User: The target is a nucleoside-diphosphate-sugar epimerase from Pseudomonas, possibly just one domain of it, and the design is an 86-residue minibinder.

Target sequence: MDIAFCCLGTTIKQAGSQDAFKAVDLDMVTAFASRARELGARHLLVISAVGADPQSSTFYNRVKGEMEQALRAQGWPQLTIARPSLLVGSRPETRWVEQLAAPIAKLIPGKYGAIEACHLARALWRLALEEQNGERIVESDELRKLGK

Starting binder: MKKKRRILLFKYDEKSNRVYIVRISNGKIKPLFSQKLKVKVKVNNDVFNEILKEIAKDPSVGVSKEELEKLGTESLSNYPIEEEEE

Co-folded model of the target and the binder:
């Protein structure tokens, strides 16, 4: 019964304000995670970001860090926090790379390197099938390896 | 013996401006819960849609690729919420 994926996410630009971004990426994420737990989910997988830290000086990273902290407090039997850096895709709808303020993540290897949506999704599915207790934080370099 | 999996997904439906919890299990896709956002936002569904493709590859879930593609592209406001199934 078992697995909940939270792929909700926006950027400050897509949301139109910092308050709207927080309403989605913190408030709705944590409310829907809590509801999913009530519905019987035991493993939550959530998309955070490289640099997520509730004490970060950047608003984006602070909100993502606060989201992670709120989810930890919910007492999930298994919690997987994925921290991708930039998401690259060539889909007709949208590309996350075009929505970011820092345009050169492709030039930064390791945990800050860009990741494609298909690779992130494959990594998340593979992580969902692993059974281990507690919290796992998966940084962008491991996400790219899992998503190959 | 194959494990049967029950999967909850959080999906933003732009037409209704609602976020849904959708359950995928036993060959069925069912919206279970939704809540309207106070403000209208633009949400990137690329990862959501790619996760649906991964689910379609796993026979233990039992939902066809075609049904999952409809979930990724169609408005959930056309589906009634059925709260009595587990």
């Amino acid at each position: 019964m078992d697995i909940a994926f939270c792929c909700l996410g926006t950027t400050i630009k897509q949301a139109g304000s910092q308050d709207a971004f927080k309403a989605v990426d913190l408030d709705m994420v944590t409310a829907f995670a809590s509801r999913a737990r009530e519905l019987g989910a035991r493993h939550l997988l959530v998309i955070s970001a490289v640099g997520a830290d509730p004490q970060s000086s950047t608003f984006y990273n602070r909100v993502k860090g606060e989201m992670e902290q709120a989810l930890r407090a919910q007492g999930w039997p298994q919690l997987t926090i994925a921290r991708p850096s930039l998401l690259v895709g060539s889909r007709p709808e949208t590309r996350w790379v075009e929505q970011l303020a820092a345009p050169i993540a492709k030039l930064i290897p390791g945990k800050y390197g860009a990741i494609e949506a298909c690779h992130l999704a494959r990594a998340l599915w593979r992580l969902a099938l692993e059974e281990q207790n507690g919290e796992r934080i998966v940084e962008s370099d491991e996400l790219r390896k899992l998503g190959k | 013996m194959k494990k049967k999996r029950r999967i909850l997904l959080f999906k933003y439906d732009e037409k209704s401006n609602r976020v849904y919890i959708v359950r995928i299990s036993n060959g069925k896709i069912k919206p279970l819960f939704s809540q309207k956002l106070k403000v209208k936002v633009k949400v990137n569904n690329d990862v959501f849609n790619e996760i649906l493709k991964e689910i379609a590859k796993d026979p233990s879930v039992g939902v066809s690729k075609e049904e999952l593609e409809k979930l990724g592209t169609e408005s959930l406001s056309n589906y009634p919420i059925e709260e009595e199934e587990e």

What is the site like?

Advisor: It is largely hydrophobic. The target's first strand, including I3 and F5, pairs with the binder's first strand. On one side, target F32, R35, A36 and L39 meet the binder's sheet. On the other, target A117, A121, R122 and W125 meet its helix. Structures and outcomes alike are computed here, with nothing measured in a lab. Each variant makes substitutions in the best binder so far, the template, and is compared with it.

User: What does L8Y, in the binder's first strand, do?

Advisor: It is computed to be favorable and becomes the template. Tyrosine keeps leucine's backbone hydrogen bonds to target I3 and F5 and its contact with A4. It gives up target A36 but reaches L39, G40 and A41, and hydrogen bonds to the backbone of L39. That longer, polar-tipped reach probably outweighs the losses, which include binder F10's backbone bond to target F5.

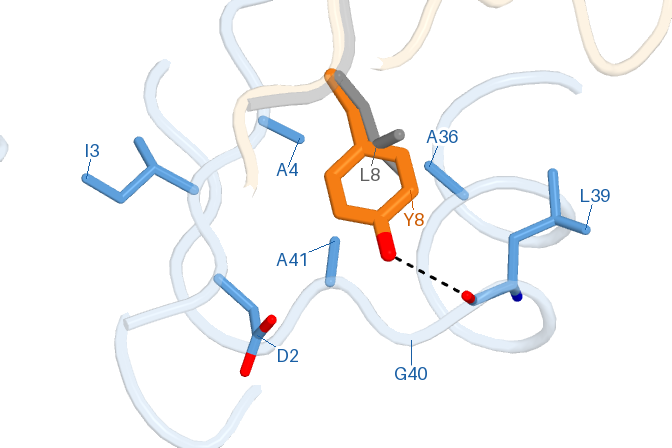
L8Y near target A4, A36, L39, G40 and A41, with the old side chain gray, the new one orange and target residues blue. Here and below, any dashes link polar atoms that lie close in one sampled model; a bond that most other predictions lack is treated as absent in the text.

User: What about R6P, L9Y, Q35V and E54D together?

Advisor: That variant is computed to be strongly unfavorable. Proline at binder position 6 loses the salt bridge to target D2 and the backbone bond to M1, and it generally suits strands poorly. The shorter D54 loses target A121 and the R122 salt bridge. Binder Y9 still touches target F5, and V35 adds target M28. Positions 6 and 54 are plausible culprits, but neither is isolated.

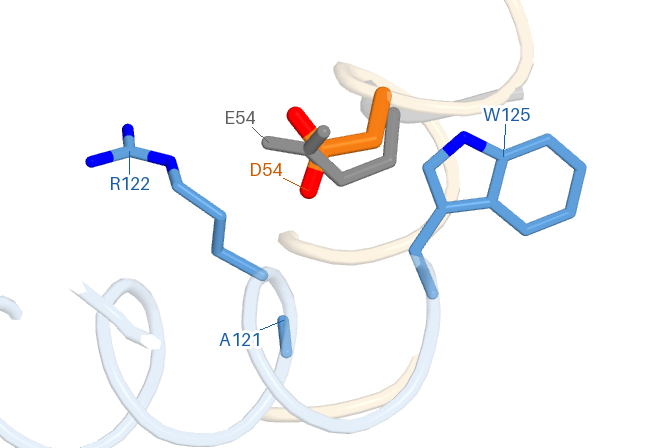
E54D with target A121, R122 and W125.

User: And K57R, in the binder's helix?

Advisor: It is computed to be neutral. Either side chain puts a positive charge near target R122, so any repulsion presumably remains.

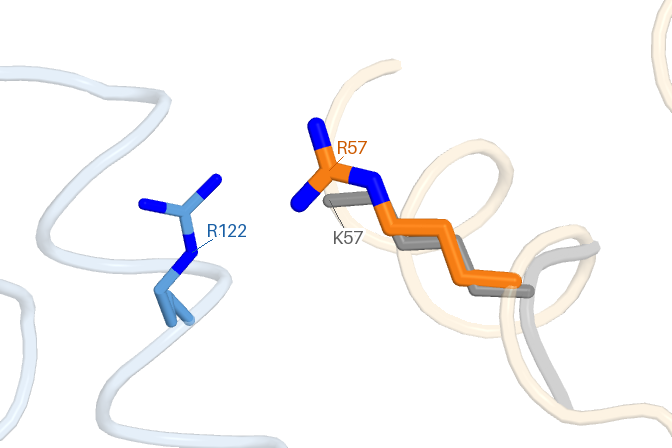
K57R with target R122.

User: How does N44T fare, in the loop before that helix?

Advisor: The computed effect is negligible. Asparagine only grazes target G9, and threonine grazes C7 and G9, so little is traded.

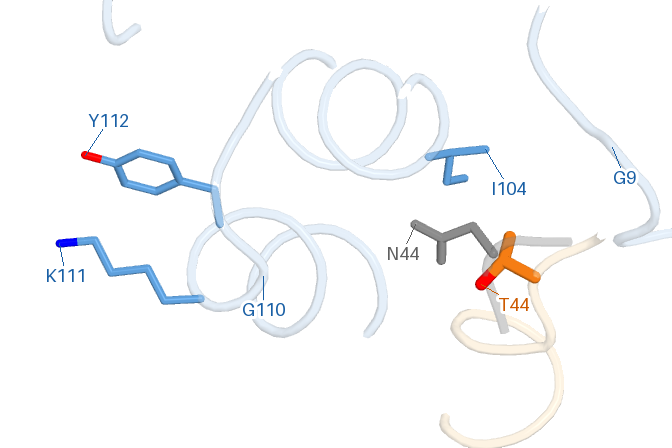
N44T with target G9, I104, G110, K111 and Y112.

User: What happens with M1Y, R5I, L9Y and V43Y?

Advisor: Together they are computed to be unfavorable. Binder Y43 settles against target L8, G9 and T10, where valine hardly reached, but binder K42 loses its bond to T10 and I51 leaves target C7. Binder position 1 stays off the target, 5 stays marginal, and 9 keeps target F5. The bulkier loop residue may disturb its neighbors, though the cause is not isolated.

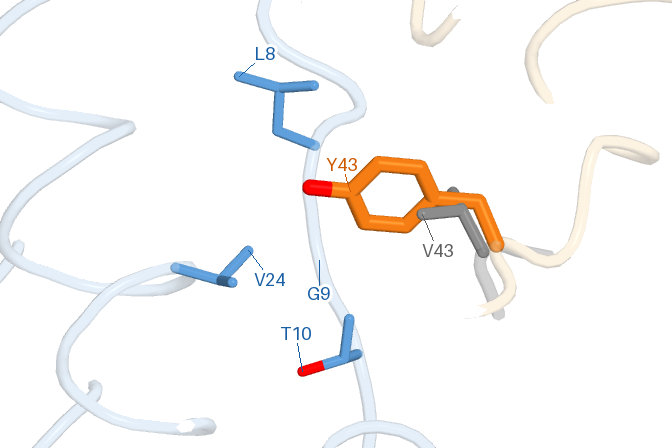
V43Y with target L8, G9, T10 and V24.

User: And V39F, V43N, E50Y and E54Q?

Advisor: This set is computed to be neutral. Binder F39 extends from target A20 to D19 and A23, N43 remains peripheral, and Y50 keeps target A117 and C118. Binder Q54 still lies against target R122 and W125 but loses A121 and the salt bridge. That bridge may be dispensable, or gains elsewhere may mask its loss.

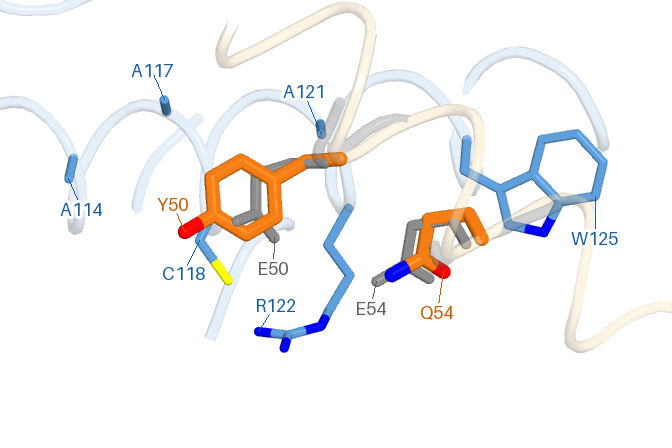
E54Q and E50Y with target A117, C118, A121, R122 and W125.

User: What about R5L, Y12G, E50K and E83L?

Advisor: They are computed to make no real difference. Binder L5 gains contact with target M1, while positions 12 and 83 have little contact before or after. Binder K50 touches target A117 and C118 as glutamate does, suggesting that charge matters little there.

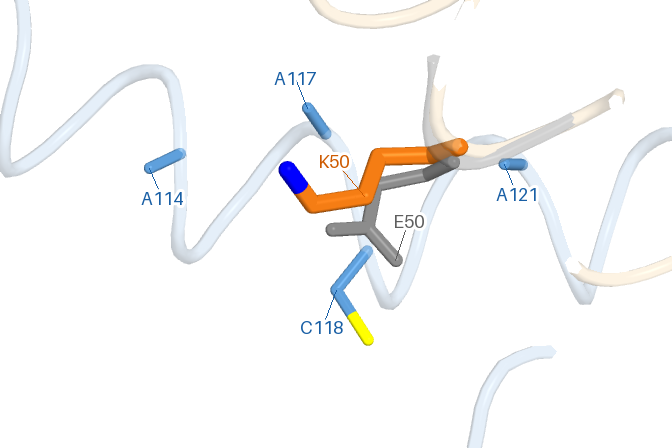
E50K with target A114, A117, C118 and A121.

User: What does F33L do, in the binder's third strand?

Advisor: It is computed to be neutral. Leucine drops phenylalanine's contact with target R35 but keeps F32. A smaller hydrophobic side chain apparently suffices.

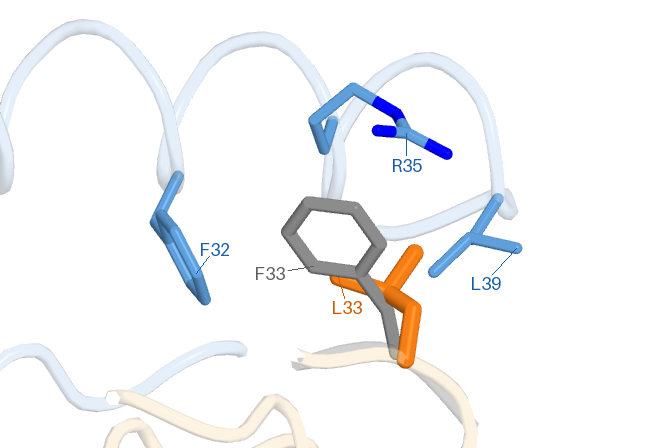
F33L with target F32, R35 and L39.

User: And M1Q, Y20E, F48W and E54D?

Advisor: The combination is computed to be unfavorable. Binder positions 1, 20 and 48 have little or no target contact either way. Binder D54 again keeps target W125 while losing A121 and R122. Aspartate may be too short, although the other substitutions could also unsettle the binder's fold.

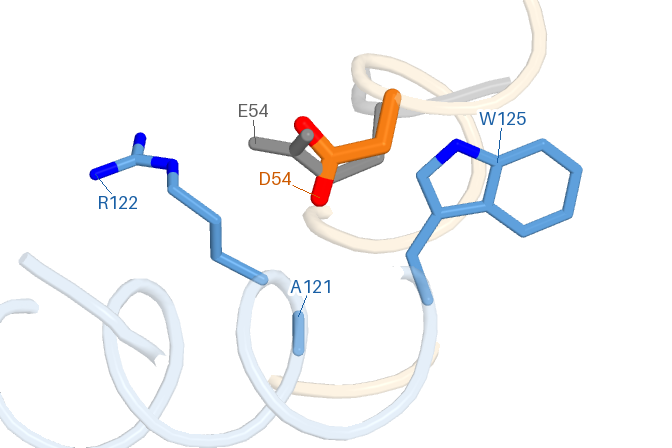
E54D with target A121, R122 and W125.

User: How does V47K, in the helix, turn out?

Advisor: It is computed to be about neutral. Valine nestles against target C7, I47, A117 and L120, and lysine keeps only I47. New contacts from binder I51 to target L124 and binder V61 to target W125 may compensate.

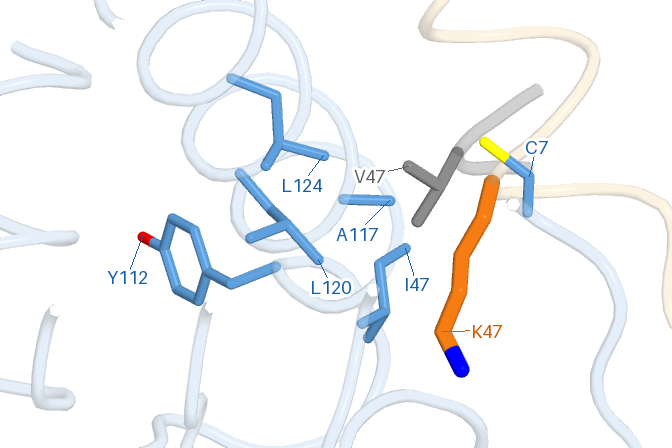
V47K with target C7, I47, A117, L120 and L124.

User: What about E50G?

Advisor: This is computed to be neutral as well. Glycine gives up target A117 and C118 and only brushes A121, so the side chain here seems to contribute little.

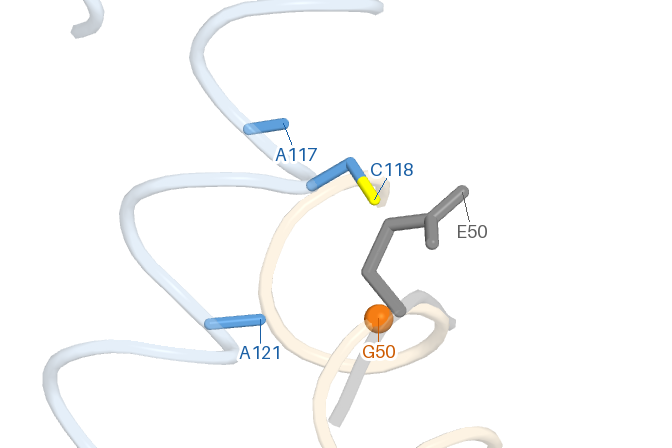
E50G with target A117, C118 and A121.

User: And N44K?

Advisor: No real change is computed. Beyond target G9, lysine reaches toward C7, Q14, G89 and S90, but every touch is faint.

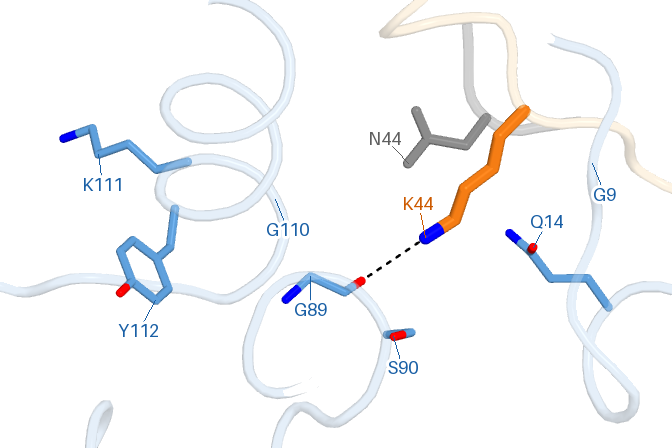
N44K with target G9, Q14, G89 and S90.

User: What do F33Y, Q35A, N44D and I81V do together?

Advisor: They are computed to be favorable, and all are carried into the new template. Binder Y33 keeps target F32 and R35, A35 keeps F32, and V81 stays off the target. Binder D44 forms a backbone hydrogen bond with target G9, while binder L37 and V39 gain target V24 and A23. The loop may sit more snugly, but no substitution can take the credit alone. The G9 bond also appears with asparagine in variants that bring no gain.

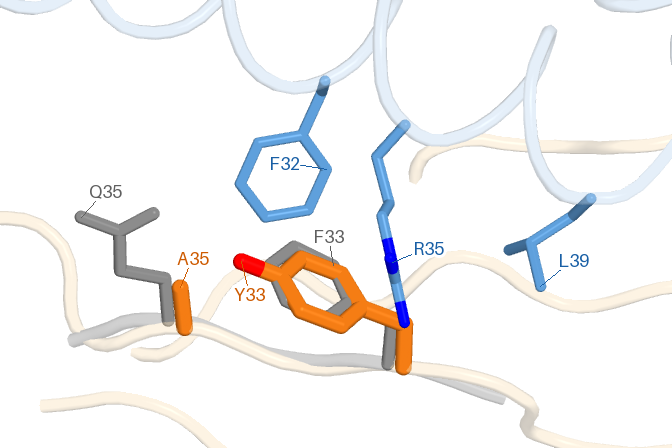
F33Y and Q35A with target F32, R35 and L39.

User: What about I21S, in the binder's second strand?

Advisor: It is computed to be unfavorable. Isoleucine spans target F32, R35, A36 and L39, whereas serine touches only F32. Binder Y33 picks up hydrogen bonds to the target backbone, but these apparently cannot replace the lost hydrophobic filling.

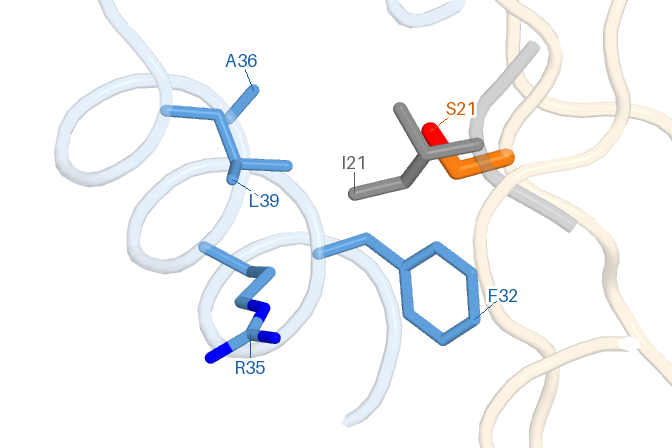
I21S with target F32, R35, A36 and L39.

User: And Y33W?

Advisor: The substitution is computed to be unfavorable. Tryptophan keeps target F32 and R35, yet binder L37 and V39 lose target V24 and A23, and binder E83 loses a salt bridge to R35. The larger ring may nudge the sheet out of position.

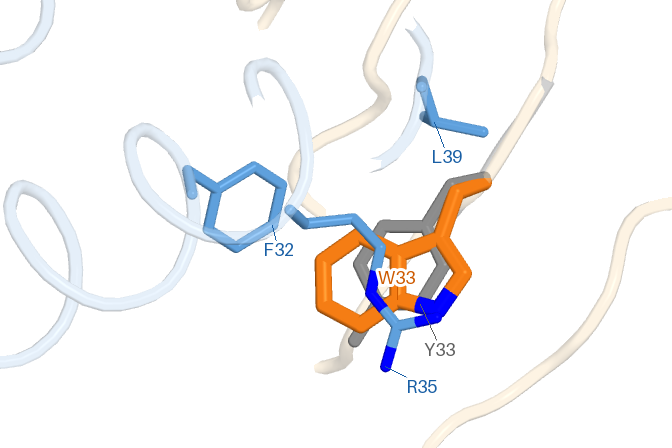
Y33W with target F32, R35 and L39.

User: How about Y33E?

Advisor: That is computed to be strongly unfavorable. Glutamate gains a salt bridge to target R35 but abandons F32, and binder I21 loses target A36. Since leucine is tolerated here in the earlier template, hydrophobic cover of F32 seems to matter more than pairing with R35.

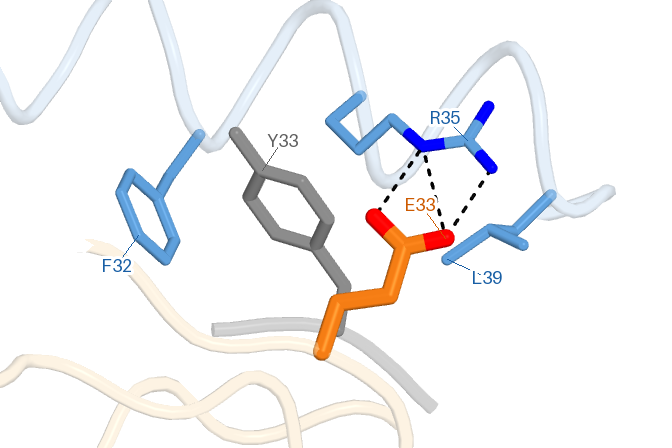
Y33E with target F32, R35 and L39.

User: What happens with L32V, L37V, V43T and E54Q?

Advisor: As a group they are computed to be unfavorable. Binder V32 scarcely reaches target L39, and V37 keeps target M28 but loses V24. Binder T43 stays peripheral, and Q54 loses the salt bridge to target R122. E54Q also occurs in a neutral variant, so shortening the leucines is a plausible, unproven cause.

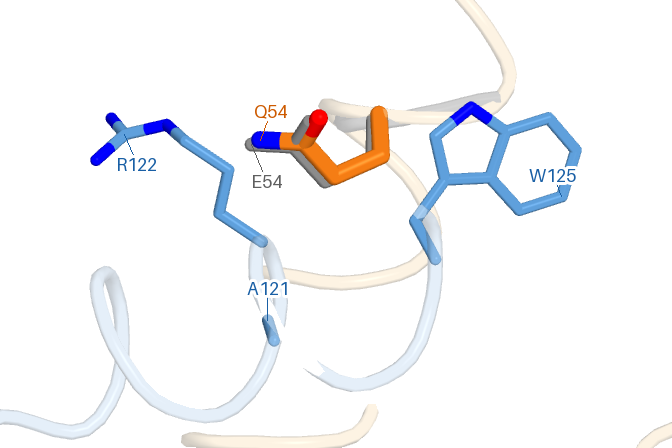
E54Q with target A121, R122 and W125.

User: And E50M?

Advisor: It is computed to be neutral. Methionine rests on target A117 and C118 just as glutamate does, consistent with a permissive position.

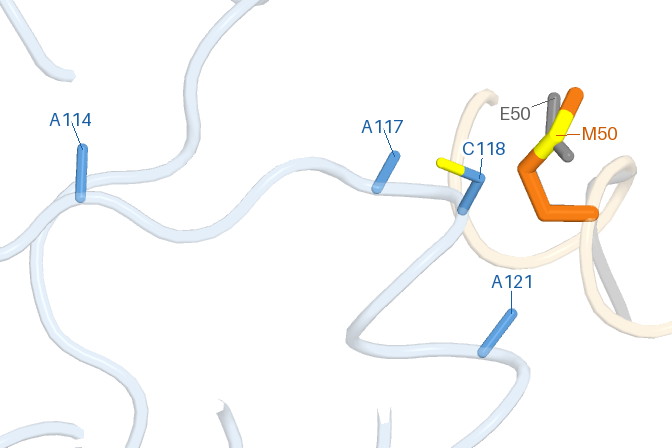
E50M with target A114, A117, C118 and A121.

User: What about R6M, A35Y, V41M and D44Y?

Advisor: This variant is computed to be unfavorable. Binder M6 loses the salt bridge to target D2 and the backbone bond to target M1, while Y35 keeps target F32. Binder M41 trades target A15 for V24, and Y44 leans on target G9 without the backbone bond. Weaker strand pairing or a crowded loop could each be responsible.

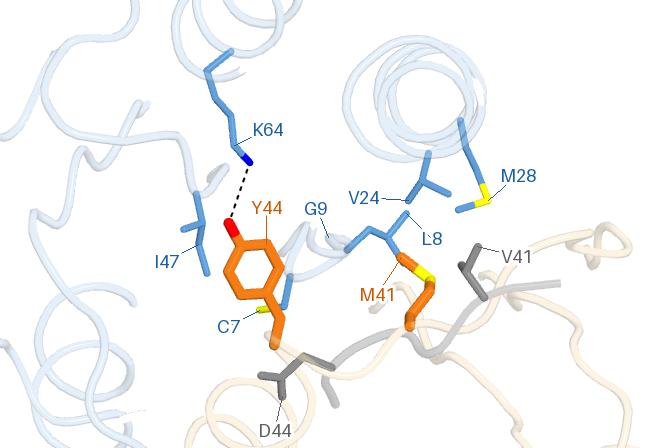
D44Y and V41M with target G9, V24 and M28.

User: Which design is best overall?

Advisor: The template carrying L8Y, F33Y, Q35A, N44D and I81V. It is computed to be far more favorable than the start, with a confidently predicted interface.

Final binder: MKKKRRIYLFKYDEKSNRVYIVRISNGKIKPLYSAKLKVKVKVDNDVFNEILKEIAKDPSVGVSKEELEKLGTESLSNYPVEEEEE

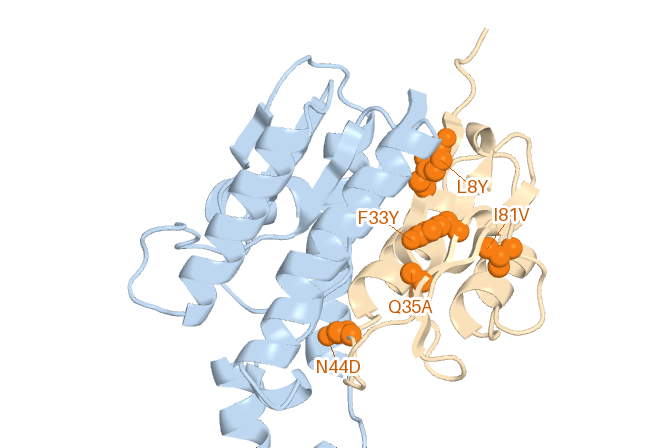
The final complex, with the target pale blue, the binder pale orange and side chains that differ from the start as orange spheres.

User: So what does this target want from a binder?

Advisor: The predictions favor a strand paired with target M1, I3 and F5, with tyrosine at binder position 8 reaching the backbone of target L39. Around target F32, they favor a hydrophobic residue such as isoleucine at binder 21 and a moderately sized, uncharged one at 33, with tyrosine in the best design. Binder F10 and V19 also cover this patch, and I7, I51 and I55 cover target F5 and W125, though none is varied.

Less firmly, since the evidence comes from combined substitutions, they favor keeping binder R6 against target D2, leucines at 32 and 37, and a residue longer than aspartate at 54. Binder position 50 is permissive, and 44, 47 and 57 tolerate the single substitutions tried. The predictions argue against serine at 21, tryptophan or glutamate at 33, and trading hydrophobic cover of target F32 for a salt bridge.